Biochemist: The target is an acetyltransferase from Pirellulaceae: MMARQHCHMVNTTEPRAAKLRCSILKELFGSGGDSVWLEPPFRCDNGTNIYLGEKVYFNFDCVILDVCEVRIGNKVFIAPGVHIYAATHPLDAN

The starting antibody Fv, numbered sequentially along each chain, is: VH: QVQLQQSGAELVRPGTSVKVSCKASGYSFDFSLMEWIKQRPGQGLEWIGVIELFQDNINYNEKFRVKATLTADKSSSTAYMQLSSLTSDDSAVYFCARDLADYWGQGTLVTVSA VL: DIVMTQAAPSVPVTPGESVSISCRSSKSIPDYILLFGLFWFLQRPGQSPQVLIYRISKRYSGVPDRFSGSGSGTAFTLRISRVEAEDVGVYYCMQIVDDLSTFGSGTRLEIK

Structure prediction before any mutation:
Amino acid sequence: MMARQHCHMVNTTEPRAAKLRCSILKELFGSGGDSVWLEPPFRCDNGTNIYLGEKVYFNFDCVILDVCEVRIGNKVFIAPGVHIYAATHPLDAN
Amino acid sequence: QVQLQQSGAELVRPGTSVKVSCKASGYSFDFSLMEWIKQRPGQGLEWIGVIELFQDNINYNEKFRVKATLTADKSSSTAYMQLSSLTSDDSAVYFCARDLADYWGQGTLVTVSA
Amino acid sequence: DIVMTQAAPSVPVTPGESVSISCRSSKSIPDYILLFGLFWFLQRPGQSPQVLIYRISKRYSGVPDRFSGSGSGTAFTLRISRVEAEDVGVYYCMQIVDDLSTFGSGTRLEIK
Repeated sequence: MMARQHCHMVNTTEPRAAKLRCSILKELFGSGGDSVWLEPPFRCDNGTNIYLGEKVYFNFDCVILDVCEVRIGNKVFIAPGVHIYAATHPLDAN
Repeated sequence: QVQLQQSGAELVRPGTSVKVSCKASGYSFDFSLMEWIKQRPGQGLEWIGVIELFQDNINYNEKFRVKATLTADKSSSTAYMQLSSLTSDDSAVYFCARDLADYWGQGTLVTVSA
Repeated sequence: DIVMTQAAPSVPVTPGESVSISCRSSKSIPDYILLFGLFWFLQRPGQSPQVLIYRISKRYSGVPDRFSGSGSGTAFTLRISRVEAEDVGVYYCMQIVDDLSTFGSGTRLEIK
């Protein structure tokens, strides 16, 4: 639930609030928050299960459901509206 | 090992300009912020402004908006601050600092003297 | 704009004792800004400032646990327990609001 608060704060910062967003993003991810650029809005489940390489860019409207780990490499530029769903083990059905 | 290496001391005349450099290494310069801080002899810290290096957005403390000009050269990982129309009030040590001031340059002494 | 005031320009201390340094903002700051935007720095004589505390109370890497931060609303405190000679210097609070930073006026710690 902490990630929802961080994402809400990122998503409600003023467009010119680069320093405040920097402070939030350094705490959001499991790694890589020191070299990320992110266009709000952004949403994730945990944040801490997201491990970024260097120089990762998120365009607007990205969603990462990091129930399981999500690892993104170096210099990855993520297009607008990308959704990544990293689920847990499948529940038994039937 | 993050390092910020600033240019050397400057002795300049009133009414001229000076340009201070801050060369960064050990991190992703173009995905970061660089801020500048003034400290007059025996006085406190005064925030000048910040350049956001991914999109080159610049925000100034209004007190310095006319006095200071922030630029950067991403190919050399170097940030610059130019001070214009120098007066004795501009004599100070000027620091660059990364992001949320977690790493600071060594400071550059600017002395404005007739 | 926000003014950060440190009412004591200097604070004397005997080595081994504890001291508190106060910082107050000129106006109420929303909680989400406080959580991410309140810092403490130490500038030792002849050196560049260094960060001690971020997010009101979190110690930066390598900072001894005798440094602690607290506060809410408009009033913030840096506490230094078991003061050592190397703690001499000027302590500054700083508040980030959006894209701006404002340093406090500074408090010089002096050994008696």

Structural biologist: Every structure and outcome here is a computed prediction, not an assay result.

Biochemist: Would H:F31→H + H:E35→L + H:F54→V be preferred over the starting baseline?

Structural biologist: No, predicted binding is far worse, with no reliable pose. In the baseline, heavy-chain H:F31 and H:F54 flank target W37, and H:E35 forms a salt bridge with K19. Target residues are the unprefixed ones. Losing aromatic packing or the charge pair could each be costly.

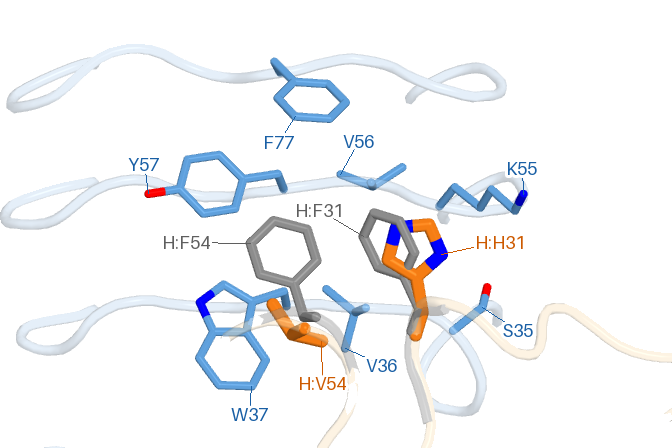
H:F31→H and H:F54→V overlaid on the baseline pose near W37, K55 and Y57, with old side chains gray, new ones orange and target residues blue. Dashes in these pictures mark polar contacts in a single prediction; some don't hold up in repeat predictions, and the text doesn't count them.

Biochemist: I'm tempted to drop H:E35→W. Would I miss a better binder?

Structural biologist: No, predicted binding falls sharply, and the pose is uncertain. This isolates H:E35 in CDR-H1: bulky, neutral tryptophan cannot replace its salt bridge to K19.

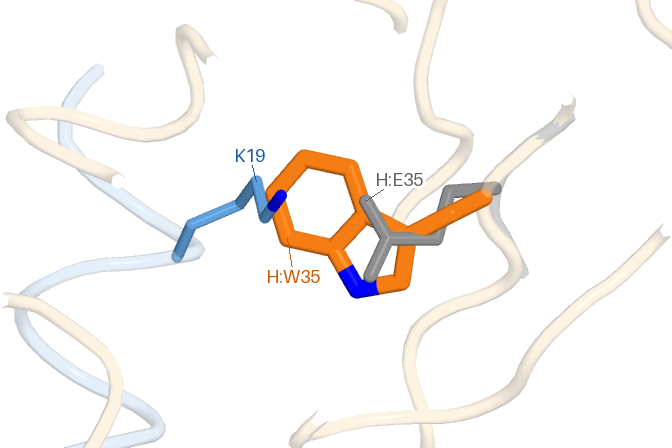
H:E35→W overlaid on the baseline pose beside K19.

Biochemist: Comment on whether H:F31→T + L:Y32→H favours binding.

Structural biologist: It strongly disfavours predicted binding. Threonine hydrogen-bonds to the S35 backbone but loses the ring's packing against V36, W37 and F77. Light-chain L:H32 still touches M9, so I suspect the lost phenylalanine.

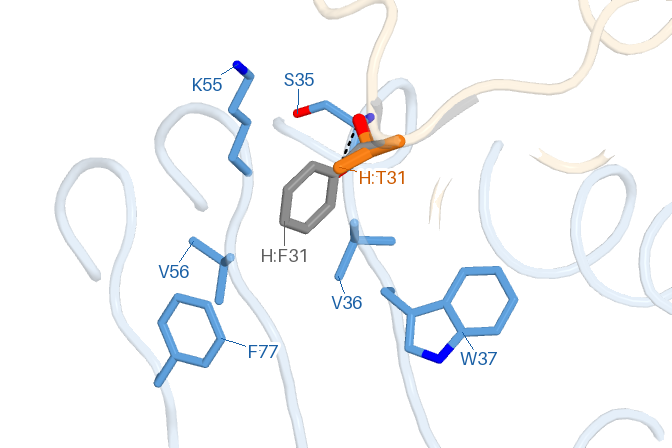
H:F31→T near S35, V36, W37 and F77.

Biochemist: After H:F54→V + L:D99→Q, how well does it bind?

Structural biologist: Far less well, by prediction. Valine still reaches W37 and Y57, while L:Q99 trades packing on R16 and A17 for backbone hydrogen bonds with E14 and R16. The pose shifts, breaking H:D30's salt bridge to K55.

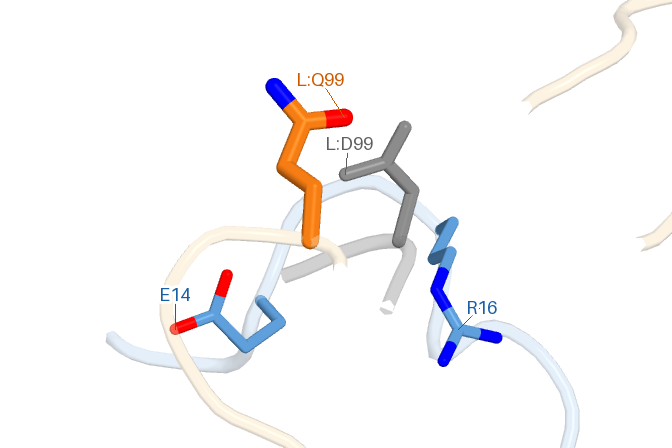
L:D99→Q near E14 and R16, with the old binder overlaid on the new pose.

Biochemist: Would H:D102→L + L:D98→W beat the baseline?

Structural biologist: No, it is predicted to be far worse and has no dependable pose. H:D102 only grazes K26, whereas L:D98 in CDR-L3 sits against A17 and hydrogen-bonds backbone to backbone with L20. Tryptophan may crowd that close approach.

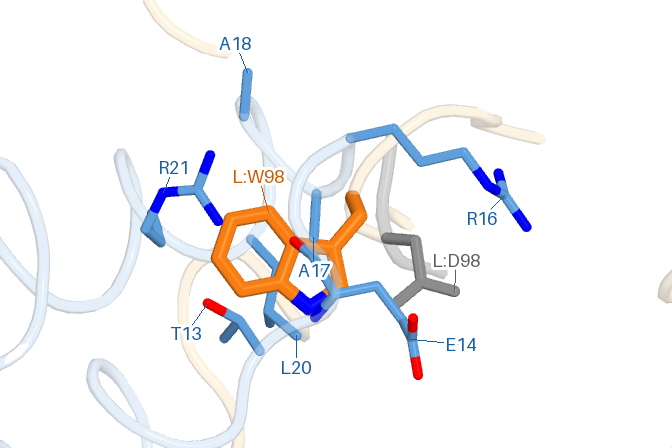
L:D98→W overlaid on the baseline pose near A17 and L20.

Biochemist: Would dropping L:F36→Y mean missing a better binder?

Structural biologist: Yes, predicted binding improves, so it becomes the baseline. This CDR-L1 ring keeps its packing on helical H6, M9, S23 and I24 and its backbone bond to S23, though it leaves E27. Tyrosine adds a hydrogen bond to H6, the likely gain.

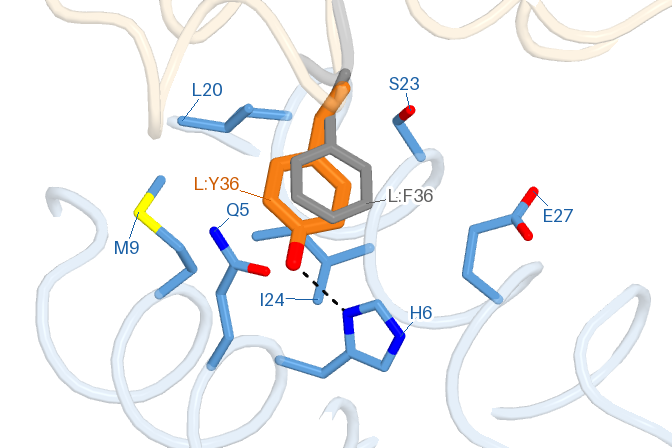
L:F36→Y among H6, M9, S23 and I24.

Biochemist: Does H:D99→N + H:L100→N favour or disfavour binding?

Structural biologist: It favours predicted binding, and both mutations carry forward. In CDR-H3, H:N100 exchanges leucine's broad packing for hydrogen bonds to K19's side chain and backbone. H:N99 gives up the K26 salt bridge, but H:D102 takes it over. Satisfying K19's polar groups plausibly helps, though neither mutation appears alone.

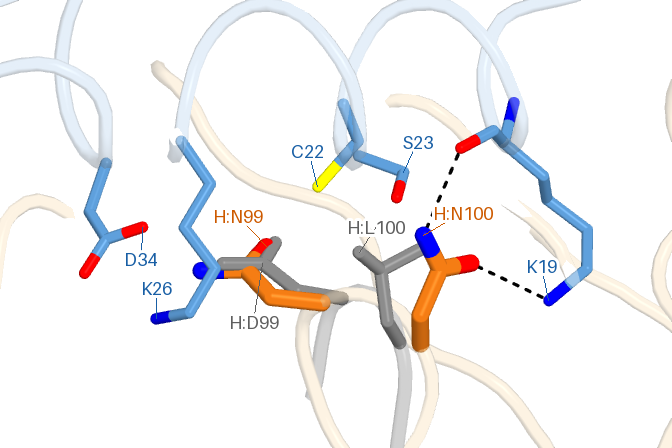
H:D99→N and H:L100→N near K19, C22 and K26.

Biochemist: How does it bind after H:Q55→K + L:G37→L + L:Y60→F?

Structural biologist: Probably better, the prediction says, and all three join the baseline. H:K55 in CDR-H2 keeps glutamine's packing on W37 and adds a salt bridge to E39. L:L37 newly brushes L20, and L:F60, like the tyrosine, scarcely reaches K26. The charge pair is an appealing explanation, but it isn't isolated.

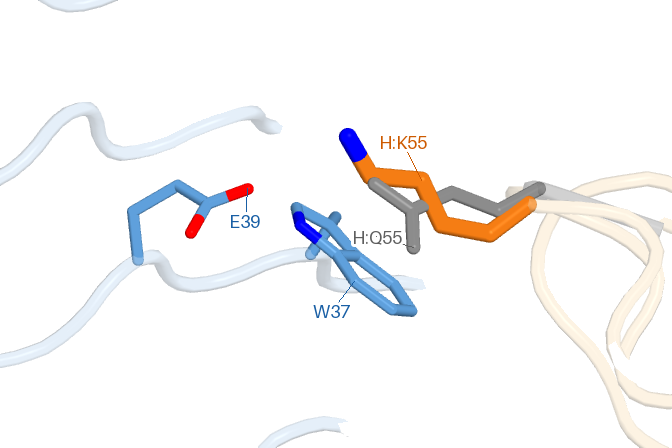
H:Q55→K beside W37 and E39.

Biochemist: Would H:S28→D + L:Y36→D be preferred?

Structural biologist: No, the baseline is predicted to bind better. L:D36 loses the ring's packing and hydrogen bonds, merely skimming M9. H:D28 bonds to S35 instead of E54, whose negative charge may now repel it.

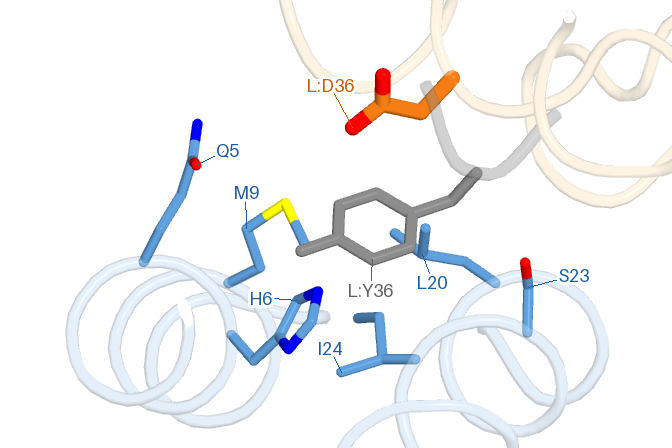
L:Y36→D near H6, M9, S23 and I24.

Biochemist: I'm tempted to drop H:L33→P. Would I miss anything?

Structural biologist: No, predicted binding declines steeply. Leucine in CDR-H1 covers A18, K19 and C22, while proline reaches only C22. Proline may also distort the loop, since H:D30 loses its salt bridge to K55.

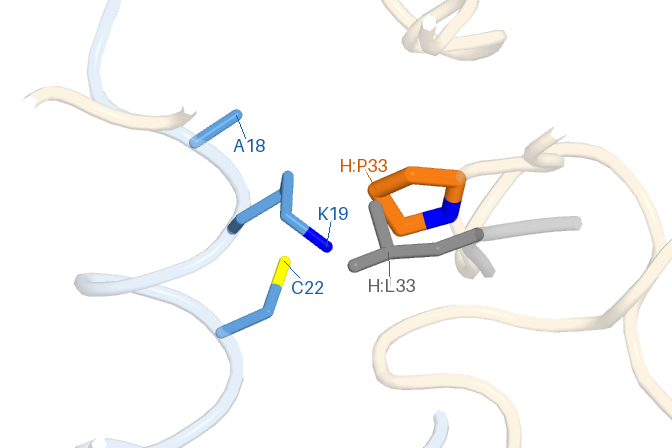
H:L33→P near A18, K19 and C22.

Biochemist: Comment on H:L33→Y + L:I96→W + L:D99→G.

Structural biologist: It heavily disfavours predicted binding, leaving no credible pose. H:L33 and L:I96 both lie against K19, where larger rings may not fit. Glycine also removes the aspartate that now hydrogen-bonds to the backbone of A18, K19 and L20.

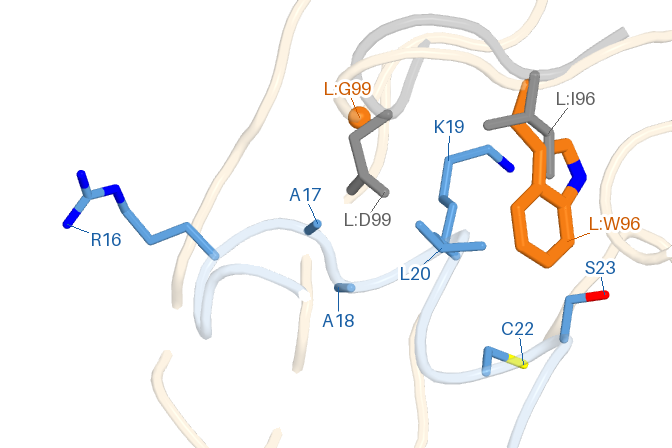
L:I96→W and L:D99→G overlaid on the baseline pose near A18, K19 and L20.

Biochemist: After H:N100→H + L:L37→I, how well does it bind?

Structural biologist: Probably less well, going by the model. Histidine keeps the K19 backbone bond and gains packing on C22 and S23, but loses the bond to K19's side chain, which may matter more. L:I37 stays marginal, although L:Y36 loses contact with L20.

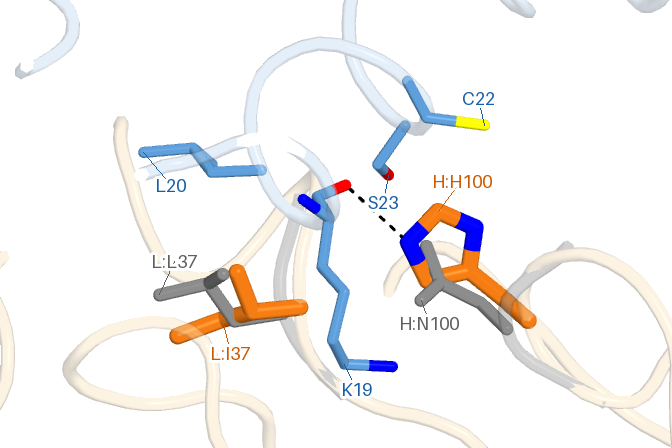
H:N100→H and L:L37→I near K19, L20, C22 and S23.

Biochemist: Would L:D99→Y be preferred?

Structural biologist: No, predicted binding is about equal, so the baseline stays. Tyrosine abandons the backbone bonds to A18, K19 and L20, instead hydrogen-bonding to E14 and packing on R16 and A17. The exchange apparently balances, so aspartate isn't essential here.

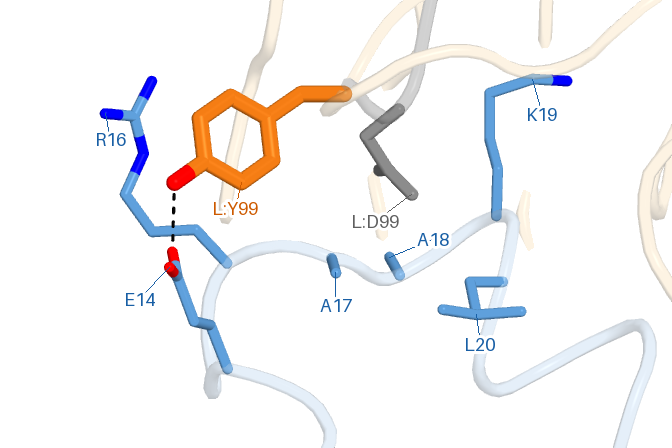
L:D99→Y near E14, R16 and A17.

Biochemist: If I drop H:D30→S + H:F31→L + H:F54→Y, do I lose a better binder?

Structural biologist: No, predicted binding is much weaker, without a trustworthy pose. Serine cannot keep the K55 salt bridge, and both phenylalanines around W37 change. I can't apportion the loss.

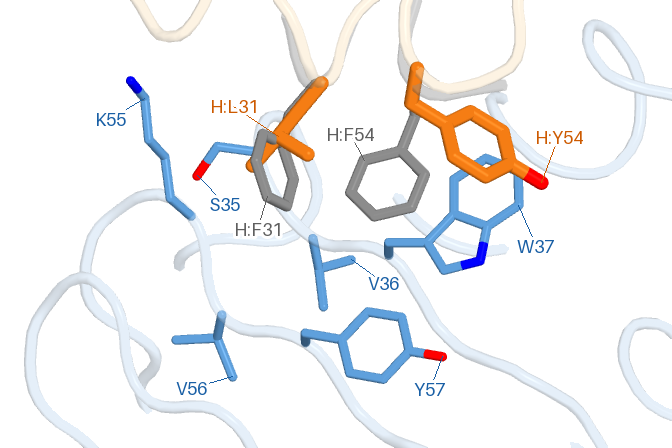
H:F31→L and H:F54→Y overlaid on the baseline pose near W37, K55 and Y57.

Biochemist: Does H:S28→V + L:Y36→R + L:S101→K favour binding?

Structural biologist: It strongly disfavours it in the prediction, and no clear pose emerges. Valine cannot keep serine's bond to E54, and arginine replaces a well-packed ring. L:K101 would put positive charge where serine hydrogen-bonds to K19.

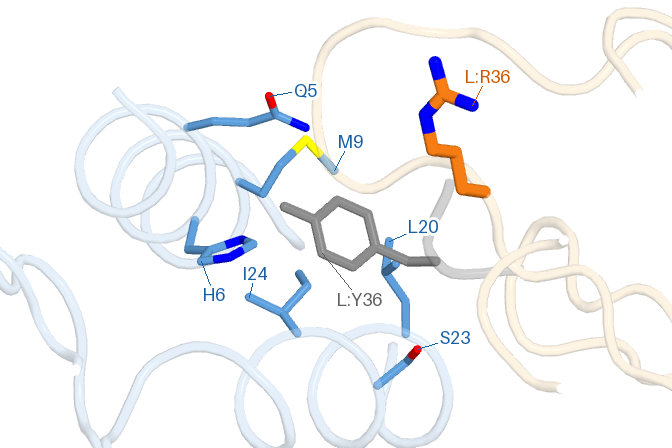
L:Y36→R overlaid on the baseline pose near H6, M9 and I24.

Biochemist: How does it bind after H:N100→R + L:I33→V + L:L100→A?

Structural biologist: Far less well, according to the model. Arginine bonds to S23 but loses both K19 hydrogen bonds and sits near positive K26, a plausible penalty. L:V33 touches L20 instead of M9, and L:A100 loses a faint K19 contact.

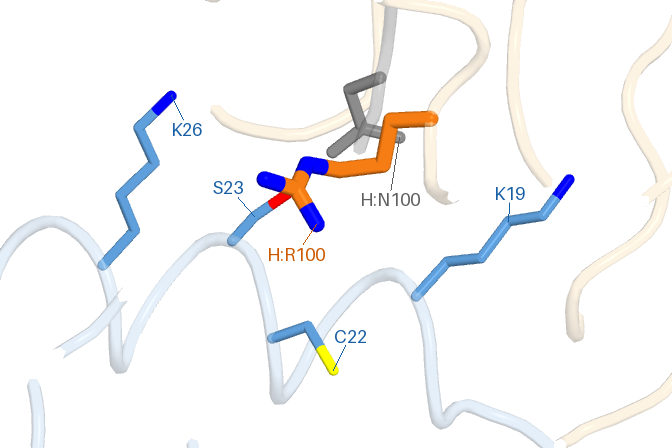
H:N100→R near K19, S23 and K26.

Biochemist: Would H:E35→R + H:F54→Y + L:D99→V be preferred?

Structural biologist: No, predicted binding is far worse, and the pose is unresolved. Arginine would turn the K19 salt bridge into repulsion. Valine cannot make aspartate's side-chain bonds, and tyrosine's effect near W37 can't be separated out.

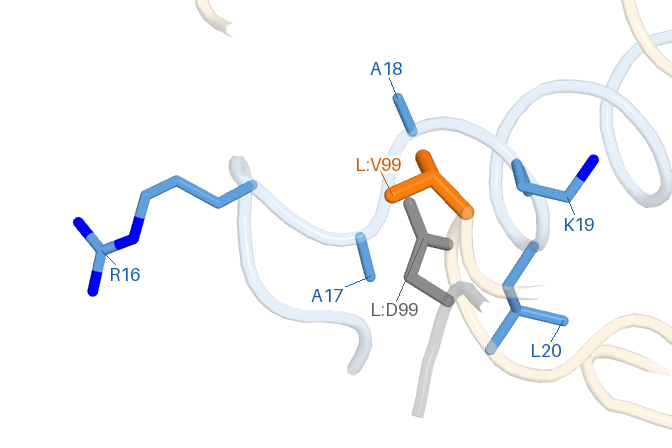
L:D99→V overlaid on the baseline pose near A18, K19 and L20.

Biochemist: Would dropping H:F54→L + H:R98→W + L:Y54→F mean missing a better binder?

Structural biologist: No, predicted binding declines. H:L54 keeps W37 but loses Y57, and H:W98 forfeits a salt bridge to D34. In the framework, L:F54 lacks the hydroxyl that bonded to E27. Any of these could contribute.

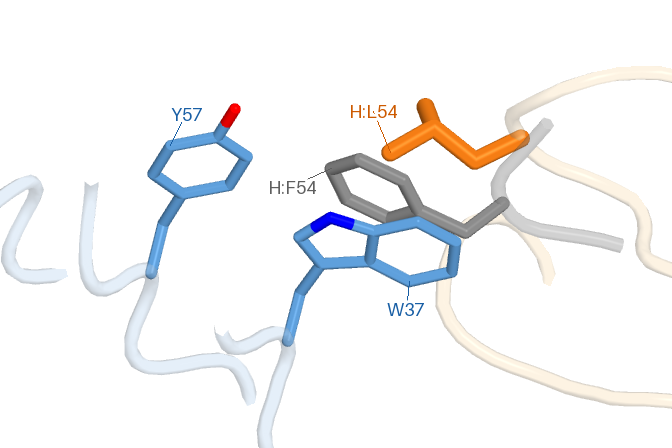
H:F54→L beside W37 and Y57.

Biochemist: Which design is best overall?

Structural biologist: The one carrying L:F36→Y + H:D99→N + H:L100→N + H:Q55→K + L:G37→L + L:Y60→F. It is predicted to bind far better than the start, with a confidently modelled interface.

Its sequence is: VH: QVQLQQSGAELVRPGTSVKVSCKASGYSFDFSLMEWIKQRPGQGLEWIGVIELFKDNINYNEKFRVKATLTADKSSSTAYMQLSSLTSDDSAVYFCARNNADYWGQGTLVTVSA VL: DIVMTQAAPSVPVTPGESVSISCRSSKSIPDYILLYLLFWFLQRPGQSPQVLIYRISKRFSGVPDRFSGSGSGTAFTLRISRVEAEDVGVYYCMQIVDDLSTFGSGTRLEIK

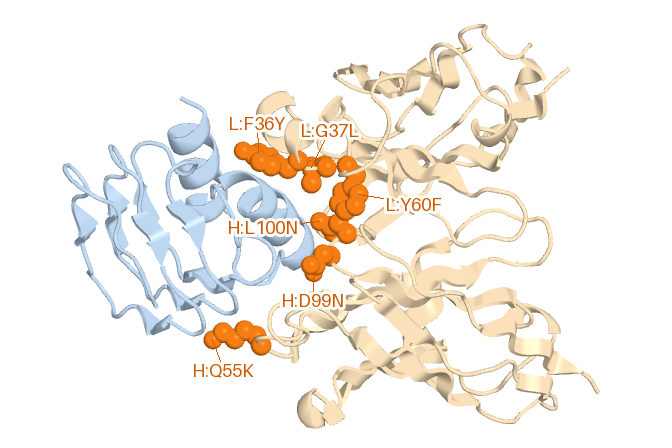
The final complex, with the target pale blue, the binder pale orange and the changed side chains as orange spheres.

Biochemist: What does this target want from a binder?

Structural biologist: The predictions favour surrounding K19 with an acid at H:35, hydrogen-bonding H:N100 and L:S101, and aliphatic H:L33 and L:I96. They favour phenylalanines at H:31 and H:54 against the W37 strand, and tyrosine at L:36, packing on the helices and bonding to H6. Around these, the best design pairs charges: H:D30 with K55, H:K55 with E39, H:D102 with K26, and L:R55 and L:K58 with E27. L:99 accepts aspartate or tyrosine.

They argue against bulk or positive charge beside K19, proline at H:33, and giving up those three rings. Single mutations support the preferences at H:33, H:35, L:36 and L:99; the rest are inferred from contacts and combined mutations.